The starting design was a 72-residue helical minibinder set against the osmotically inducible protein OsmC from Flavobacteriales.

Target sequence: MTITVKFDENNQIVPFSNEKKITINDSPFLLFLASAGMCAAYYAREFIQNRQLPLENVTIIETILYNNLTHMAENINIHVELPESFPVKYKNAIKSAIAGCTVKRHLSNPPSFEIETSLD

Starting binder sequence: MSRRERIERYLREAERFGAENDPDRQVSLLAIYVDDDFIEEANRIGEAKGRGASADAVYAAVRSVFERMLRQ

Predicted structure:
């Protein structure tokens, strides 16, 4: 399962599944998976723009290993495709910038859930 | 962006995110805000974190980079 995250002409973060834009009308689980790639894109953009580099042809490719028996995602891989013009000296540093992603950190140390109901 | 501005943004974001005990955030903020003269050292700090360096060691190394950037 693959989610692609790109930047539009206004440098806004846009996620795709099967070449279709992911929107608020998609399933909550797809939105959850998309958030990981979008968070990586946010940190990549911070790195790139602080160096006054363009976001053109920068693509985040998120690959999800999904277990069809448990219906759970078991692995999320984030791959950043950079244009040929991107300075090689930044290749490892941009990976470090992305590693601070808040969504990834919450998946590593998840919050507890409490569910309550009421009649009103 | 000047070295002083980079250091100021690093300090603000590190405080805002409570990053001192979070080596992933420290390495991320270092990578974002370090200038080019220190980019290879930033890479080495990231590698040390990947090899399991303690949060205290990562934090001290990151702060050392920004302190030396200030003294250019």
């Amino acid at each position: 399962m693959t989610i692609t995250v790109k930047f539009d002409e206004n440098n806004q973060i846009v996620p795709f599944s099967n070449e279709k834009k992911i929107t608020i009308n998609d399933s909550p689980f797809l939105l959850f998976l998309a958030s990981a790639g979008m968070c990586a894109a946010y940190y990549a953009r911070e790195f790139i723009q602080n160096r006054q580099l363009p976001l053109e042809n920068v693509t985040i490719i998120e690959t999800i290993l999904y277990n069809n028996l448990t219906h759970m995602a078991e692995n999320i891989n984030i791959h950043v495709e950079l244009p040929e013009s991107f300075p090689v000296k930044y290749k490892n540093a941009i990976k470090s910038a992305i590693a601070g992603c808040t969504v990834k950190r919450h998946l590593s140390n998840p919050p507890s859930f409490e569910i309550e109901t009421s009649l009103d | 962006m000047s070295r002083r501005e980079r250091i100021e943004r690093y300090l603000r974001e590190a405080e805002r995110f409570g990053a001192e005990n979070d080596p992933d955030r420290q390495v991320s903020l270092l990578a974002i805000y370090v200038d080019d003269d220190f980019i290879e050292e930033a890479n080495r700090i990231g590698e040390a974190k990947g090899r399991g360096a303690s949060a205290d060691a990562v934090y001290a190394a990151v702060r050392s980079v920004f302190e030396r950037m200030l003294r250019q």

The binder's second helix lay across a helical surface of the target. At one end, binder residues D22, D24 and R25 met the target's K104 and R105. In the middle, S28, A31 and I32 rested against the target's A97, and beyond the helix D36 reached the target's K89 and Y90. Nothing here was made or assayed: all structures and binding effects are computed predictions. Each mutant was built on the best design so far, called the template.

The first mutant, D36K, was predicted to bind worse. In the loop after the second helix, the aspartate had formed a salt bridge with the target's K89 while hydrogen bonding to and packing against its Y90. Lysine only grazed Y90. The reversal probably cost a well-matched charge pair, since the site now set one positive side chain near another.

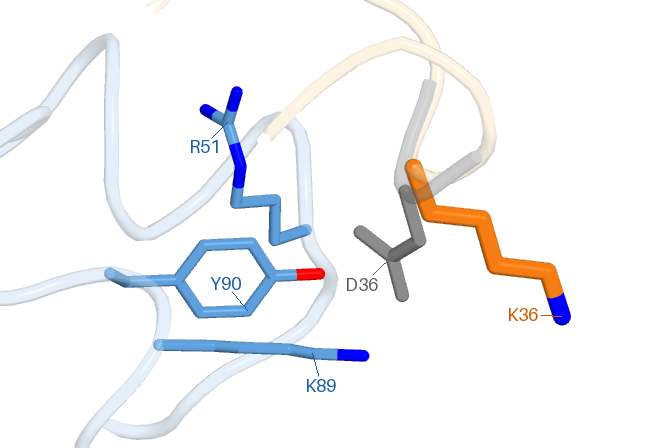
D36K near target R51, K89 and Y90, with the old side chain in gray, the new one in orange and target residues in blue. Each close-up shows one of several predicted models, with close polar atoms joined by dashes; some don't hold up in repeat predictions, and the text doesn't count them.

Combining D24R with I32V gave a large predicted loss. D24 had paired with the target's K104, and I32 had packed against the target's Y43, E46 and A97. Arginine could have brought repulsion, and the shorter valine could have left a gap, but the mutant had no reliable modelled pose and the two effects could not be separated.

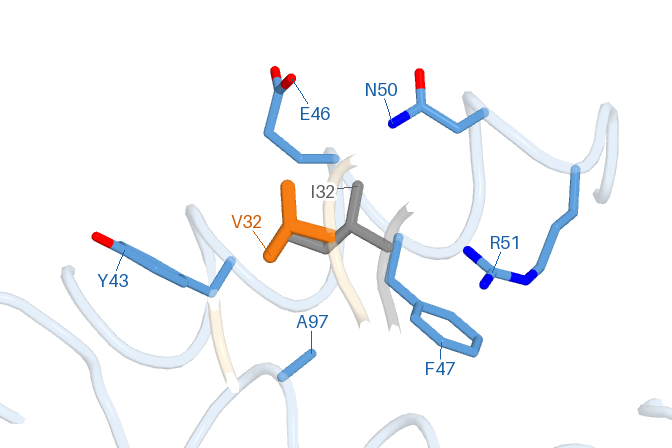
I32V among target Y43, E46, F47, N50, R51 and A97.

With D36M and N43S, predicted affinity was lower. Methionine packed against the target's K89 but could not reproduce the aspartate's salt bridge or hydrogen bond. On the third helix, serine lost the hydrogen bond that the binder's N43 had made to the backbone of target A93. Either could have mattered, though the result fitted a preference for an acid at position 36.

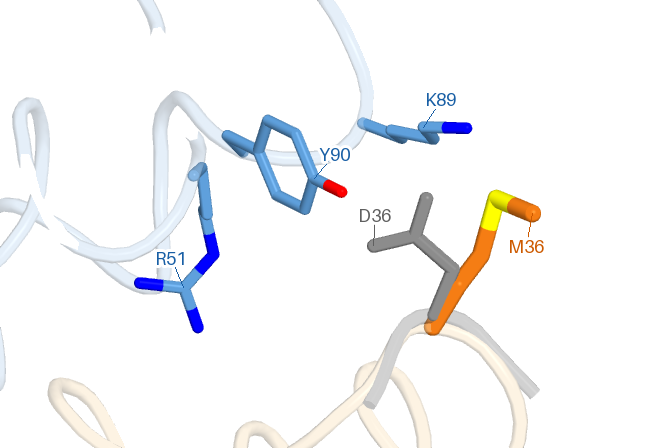
D36M beside target R51, K89 and Y90.

The pair R25E and Y33R was predicted to be damaging. R25 had sat close to the like-charged R105 of the target, and glutamate turned that encounter into a salt bridge, while giving up a hydrogen bond to target T102. Arginine at position 33 brushed the target's N50 and R51, possibly introducing a new repulsion. An attractive new charge pair was not enough to carry this combination.

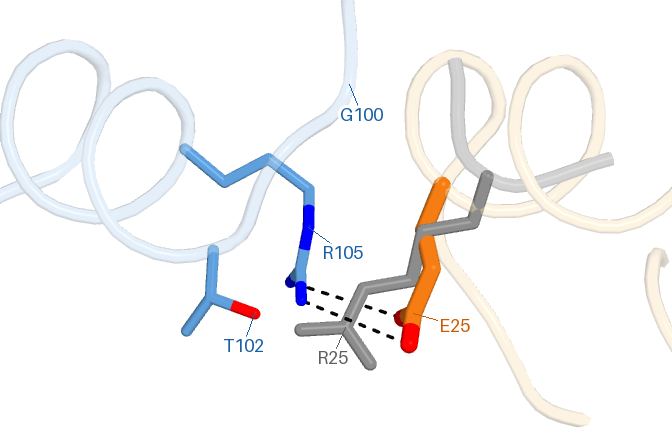
R25E with target G100, T102 and R105.

V34W brought a predicted loss. The backbone of this loop valine had hydrogen bonded to the target's R51. Tryptophan packed on the target's A93, but the hydrogen bond disappeared, suggesting that accommodating the large ring had shifted the loop. A side-chain substitution can cost a contact made entirely by the main chain.

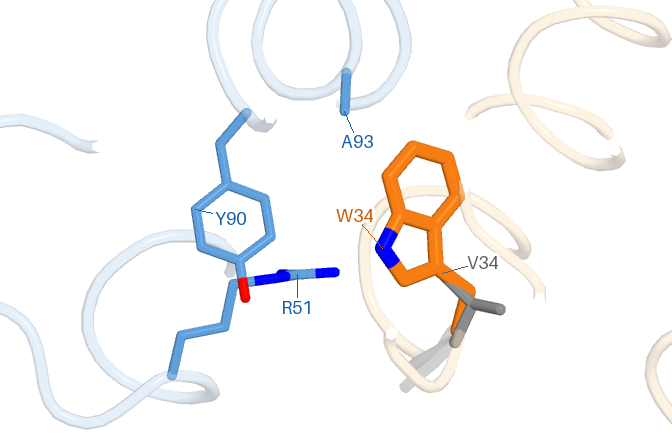
V34W near target R51, Y90 and A93.

Predicted affinity fell steeply with S28P. The serine, midway along the second helix, had packed against the target's A97 and hydrogen bonded to its backbone. Proline has no hydroxyl for that bond and no backbone NH to sustain a helix. Both are plausible causes, although the mutant could not be placed on the target with confidence.

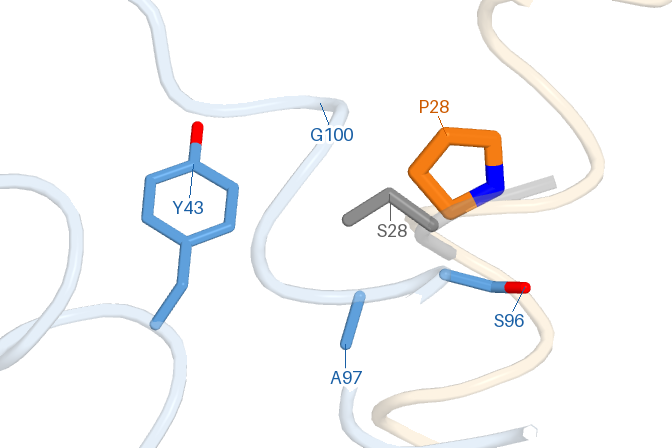
S28P facing target Y43, S96, A97 and G100.

S28D together with N43K was also predicted to bind far worse. Both original side chains had hydrogen bonded to the target's backbone, S28 at A97 and N43 at A93. Aspartate would put a charge into a close-fitting spot, and lysine would replace a compact amide with a long cation. With no dependable pose, neither explanation could be checked.

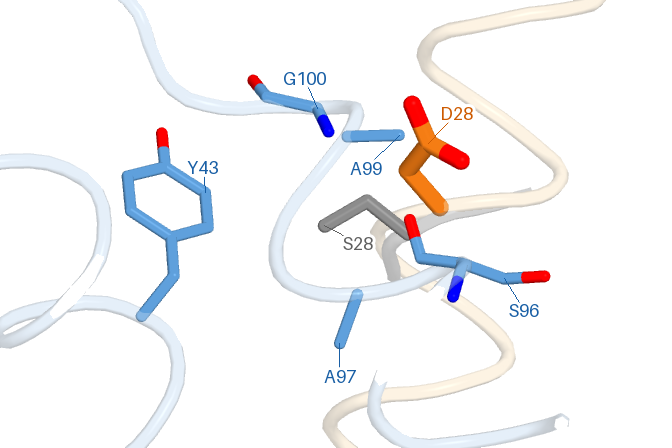
S28D with target Y43, S96, A97, A99 and G100.

K49L produced a predicted gain and became the template. Neither lysine nor leucine at this third-helix position held a steady contact with the target. Elsewhere, S28 gained packing against the target's G100, while the binder's M1 and R6 left the target's N50 and R51. Those same shifts had appeared in several weaker mutants, so they did not explain the gain. Leucine may have helped the binder's own helices pack.

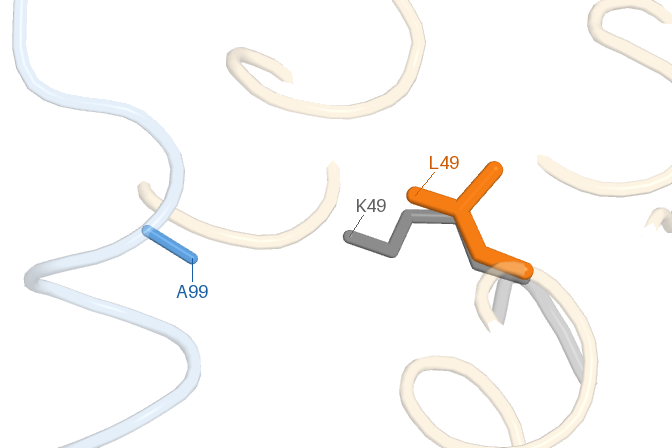
K49L with target A99.

On this new template, G46Y lowered predicted affinity. The binder's glycine, also on the third helix, had only skimmed the target's S96, whereas tyrosine packed against both K95 and S96. R25 gained hydrogen bonds to the target's Y43 and T102, but S28 lost its packing on target G100. The bulky ring may have nudged the binder out of a better seat.

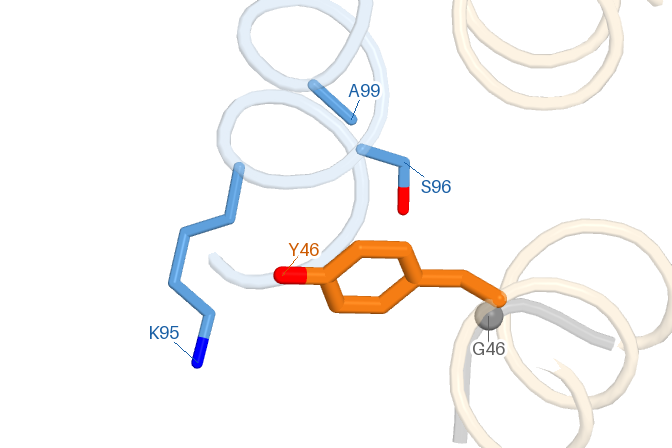
G46Y against target K95, S96 and A99.

R3K with A57E was predicted to be advantageous, and both joined L49 in the template. Lysine on the first helix brushed the target's N50 just as arginine had, and position 57 on the fourth helix had no lasting target contact before or after. The contacts did not account for the gain, and neither substitution was tried alone.

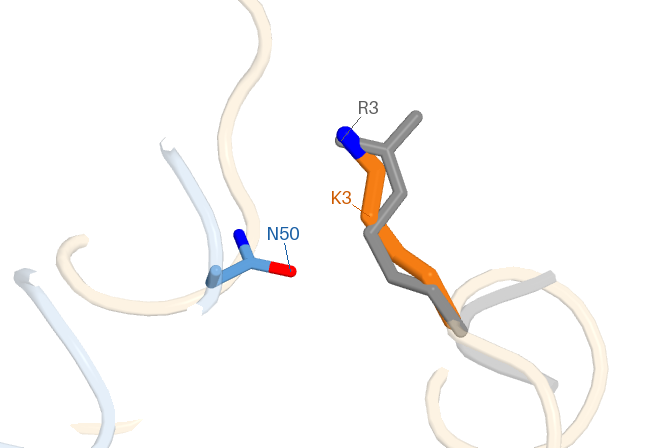
R3K near target N50.

The A31Q mutant was predicted to bind worse. Glutamine kept the alanine's backbone hydrogen bond to the target's R51 and its packing against target A93, S96 and A97. However, the neighbouring binder residue I32 lost its packing on A97. A small side chain here probably let the helix lie close to the target, and a longer one propped it away.

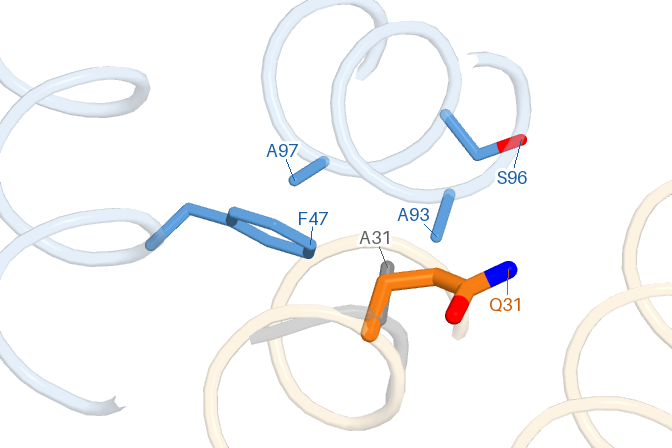
A31Q among target F47, A93, S96 and A97.

M1Q left predicted affinity essentially unchanged, and the template stayed as it was. By now the binder's first residue had no steady contact with the target, and glutamine made none either. D22 lost packing on target R105 and A31 on target A93, without an evident cost.

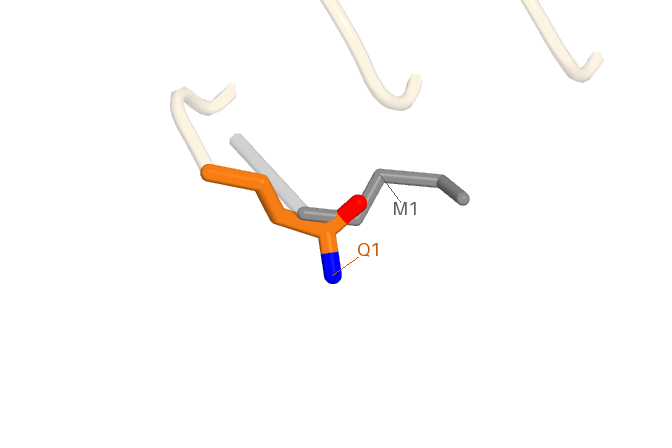
M1Q, with no target residue close enough to be drawn.

The reversion L49K caused a large predicted loss. Once again, neither side chain made a steady target contact. S28 lost its packing on the target's G100, and D36 gained a salt bridge with the target's R51. The result agreed with the earlier preference for leucine, but these small rearrangements offered little explanation for its size.

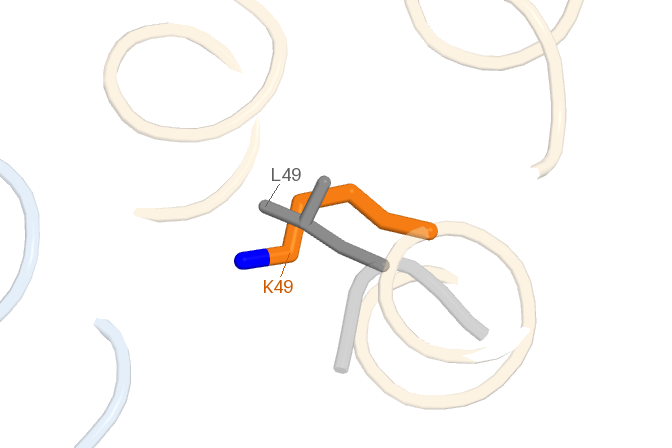
L49K, with no target residue within drawing range.

R25I combined with Y33I was predicted to be severely damaging. Isoleucine at position 25 still packed on the target's R105 and removed the like-charge pairing, while isoleucine at 33 only grazed the target's N50, where tyrosine had packed. S28 and A31 also lost packing on target G100 and A93, respectively. Two beta-branched residues may have unsettled the second helix, though their separate contributions were unknown.

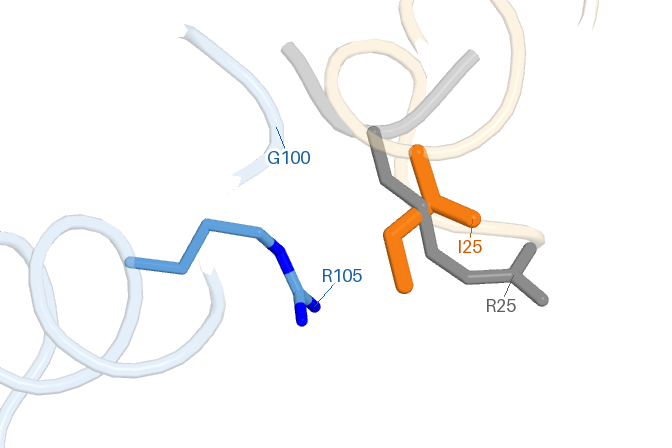
R25I beside target G100 and R105.

When L49K was paired with G50D, predicted affinity hardly moved. The lysine lightly touched the target's A99, the aspartate made no steady target contact, and S28 again lost its packing on target G100. Replacing a helical glycine might have steadied the binder and offset the loss of leucine, but the contacts showed no compensation. The template was retained.

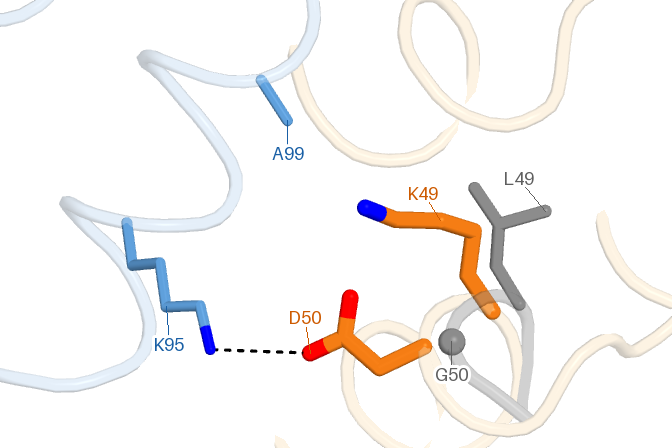
L49K and G50D near target K95 and A99.

Y10W with L49K was predicted to be tolerated, without displacing the template. Neither the first-helix aromatic nor position 49 engaged the target steadily, before or after. Any compensation by tryptophan would presumably have come from within the binder.

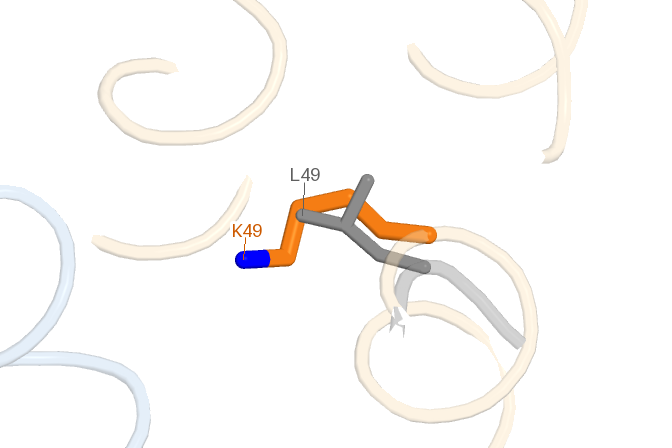
L49K in the Y10W double mutant, with no target residue near enough to be drawn.

Y33N with L49K made no appreciable difference to predicted binding, so it too was set aside. Asparagine only brushed the target's N50, and lysine brushed its A99. The binder's V27 gained packing on target S96, while A31 traded target A93 for F47. Tyrosine at 33 was thus dispensable in this combination. With three different partners now masking the cost of L49K, the advantage of leucine looked dependent on context, or less certain than the lone reversion had implied.

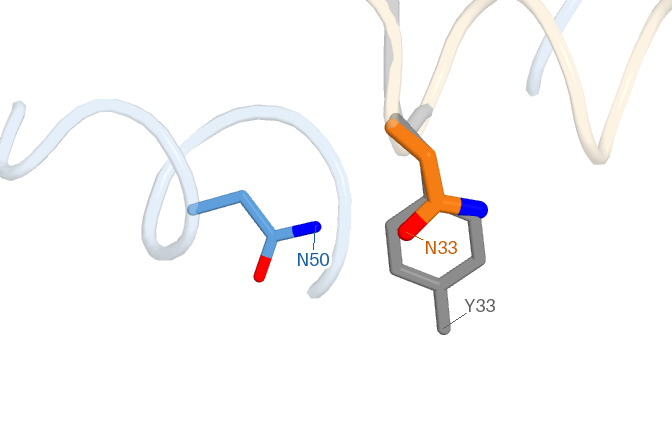
Y33N next to target N50.

For D22G with V27Q, predicted affinity was much lower. D22, in the loop before the second helix, had packed against the target's R105 and formed a salt bridge with it, whereas V27 had only grazed target S96. Glycine would remove that charge pair and loosen the loop, and glutamine might disturb the helix's packing. No trustworthy pose emerged to distinguish these possibilities.

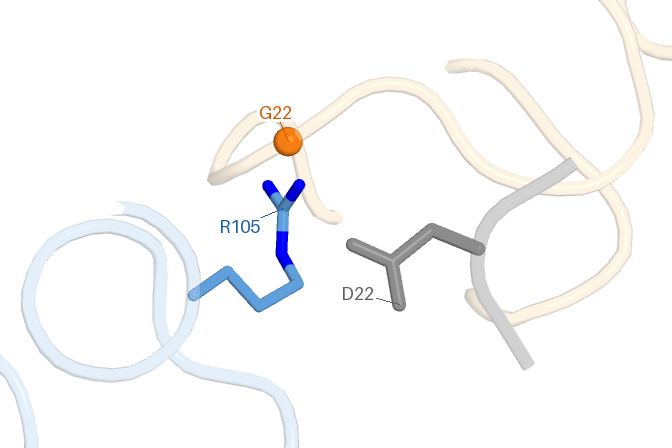
D22G by target R105, with the mutant laid onto the earlier design's pose.

The best design overall carried R3K, K49L and A57E. It was predicted to bind far better than the starting design, with a confidently modelled interface, even though none of those three positions held a steady contact with the target.

Final binder sequence: MSKRERIERYLREAERFGAENDPDRQVSLLAIYVDDDFIEEANRIGEALGRGASADEVYAAVRSVFERMLRQ

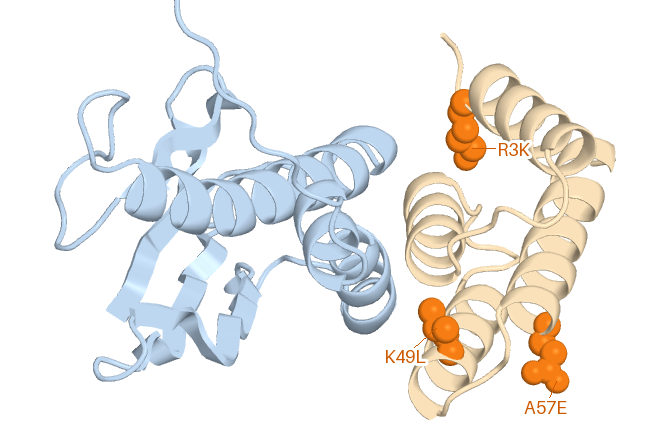
The whole final complex, with the target in pale blue, the binder in pale orange and the side chains that differ from the start as orange spheres.

Against this target, the predictions favor a helix that lies close to the surface, with small residues at its centre and acids at either end. Binder S28 supplied a compact hydrogen bond donor for the backbone of target A97, and A31 fitted against target A93, S96 and A97. I32 and I39 added hydrophobic packing, the former on target E46 and A97 and the latter on target Y90 and A93. The backbone of binder residues 31, 32 and 34 hydrogen bonded to target R51.

At one end, D36 suited the target's K89 and Y90. At the other, D22, D24 and R25 gathered around target R105, although each was changed only alongside another substitution, so their individual importance is less secure. The predictions argue against a positive charge at 36, proline at 28, and added bulk at 31, 34 or 46, even where it creates new contacts. They favor keeping this binding face intact and seeking gains outside it, as with leucine at 49 and the K3 and E57 pair.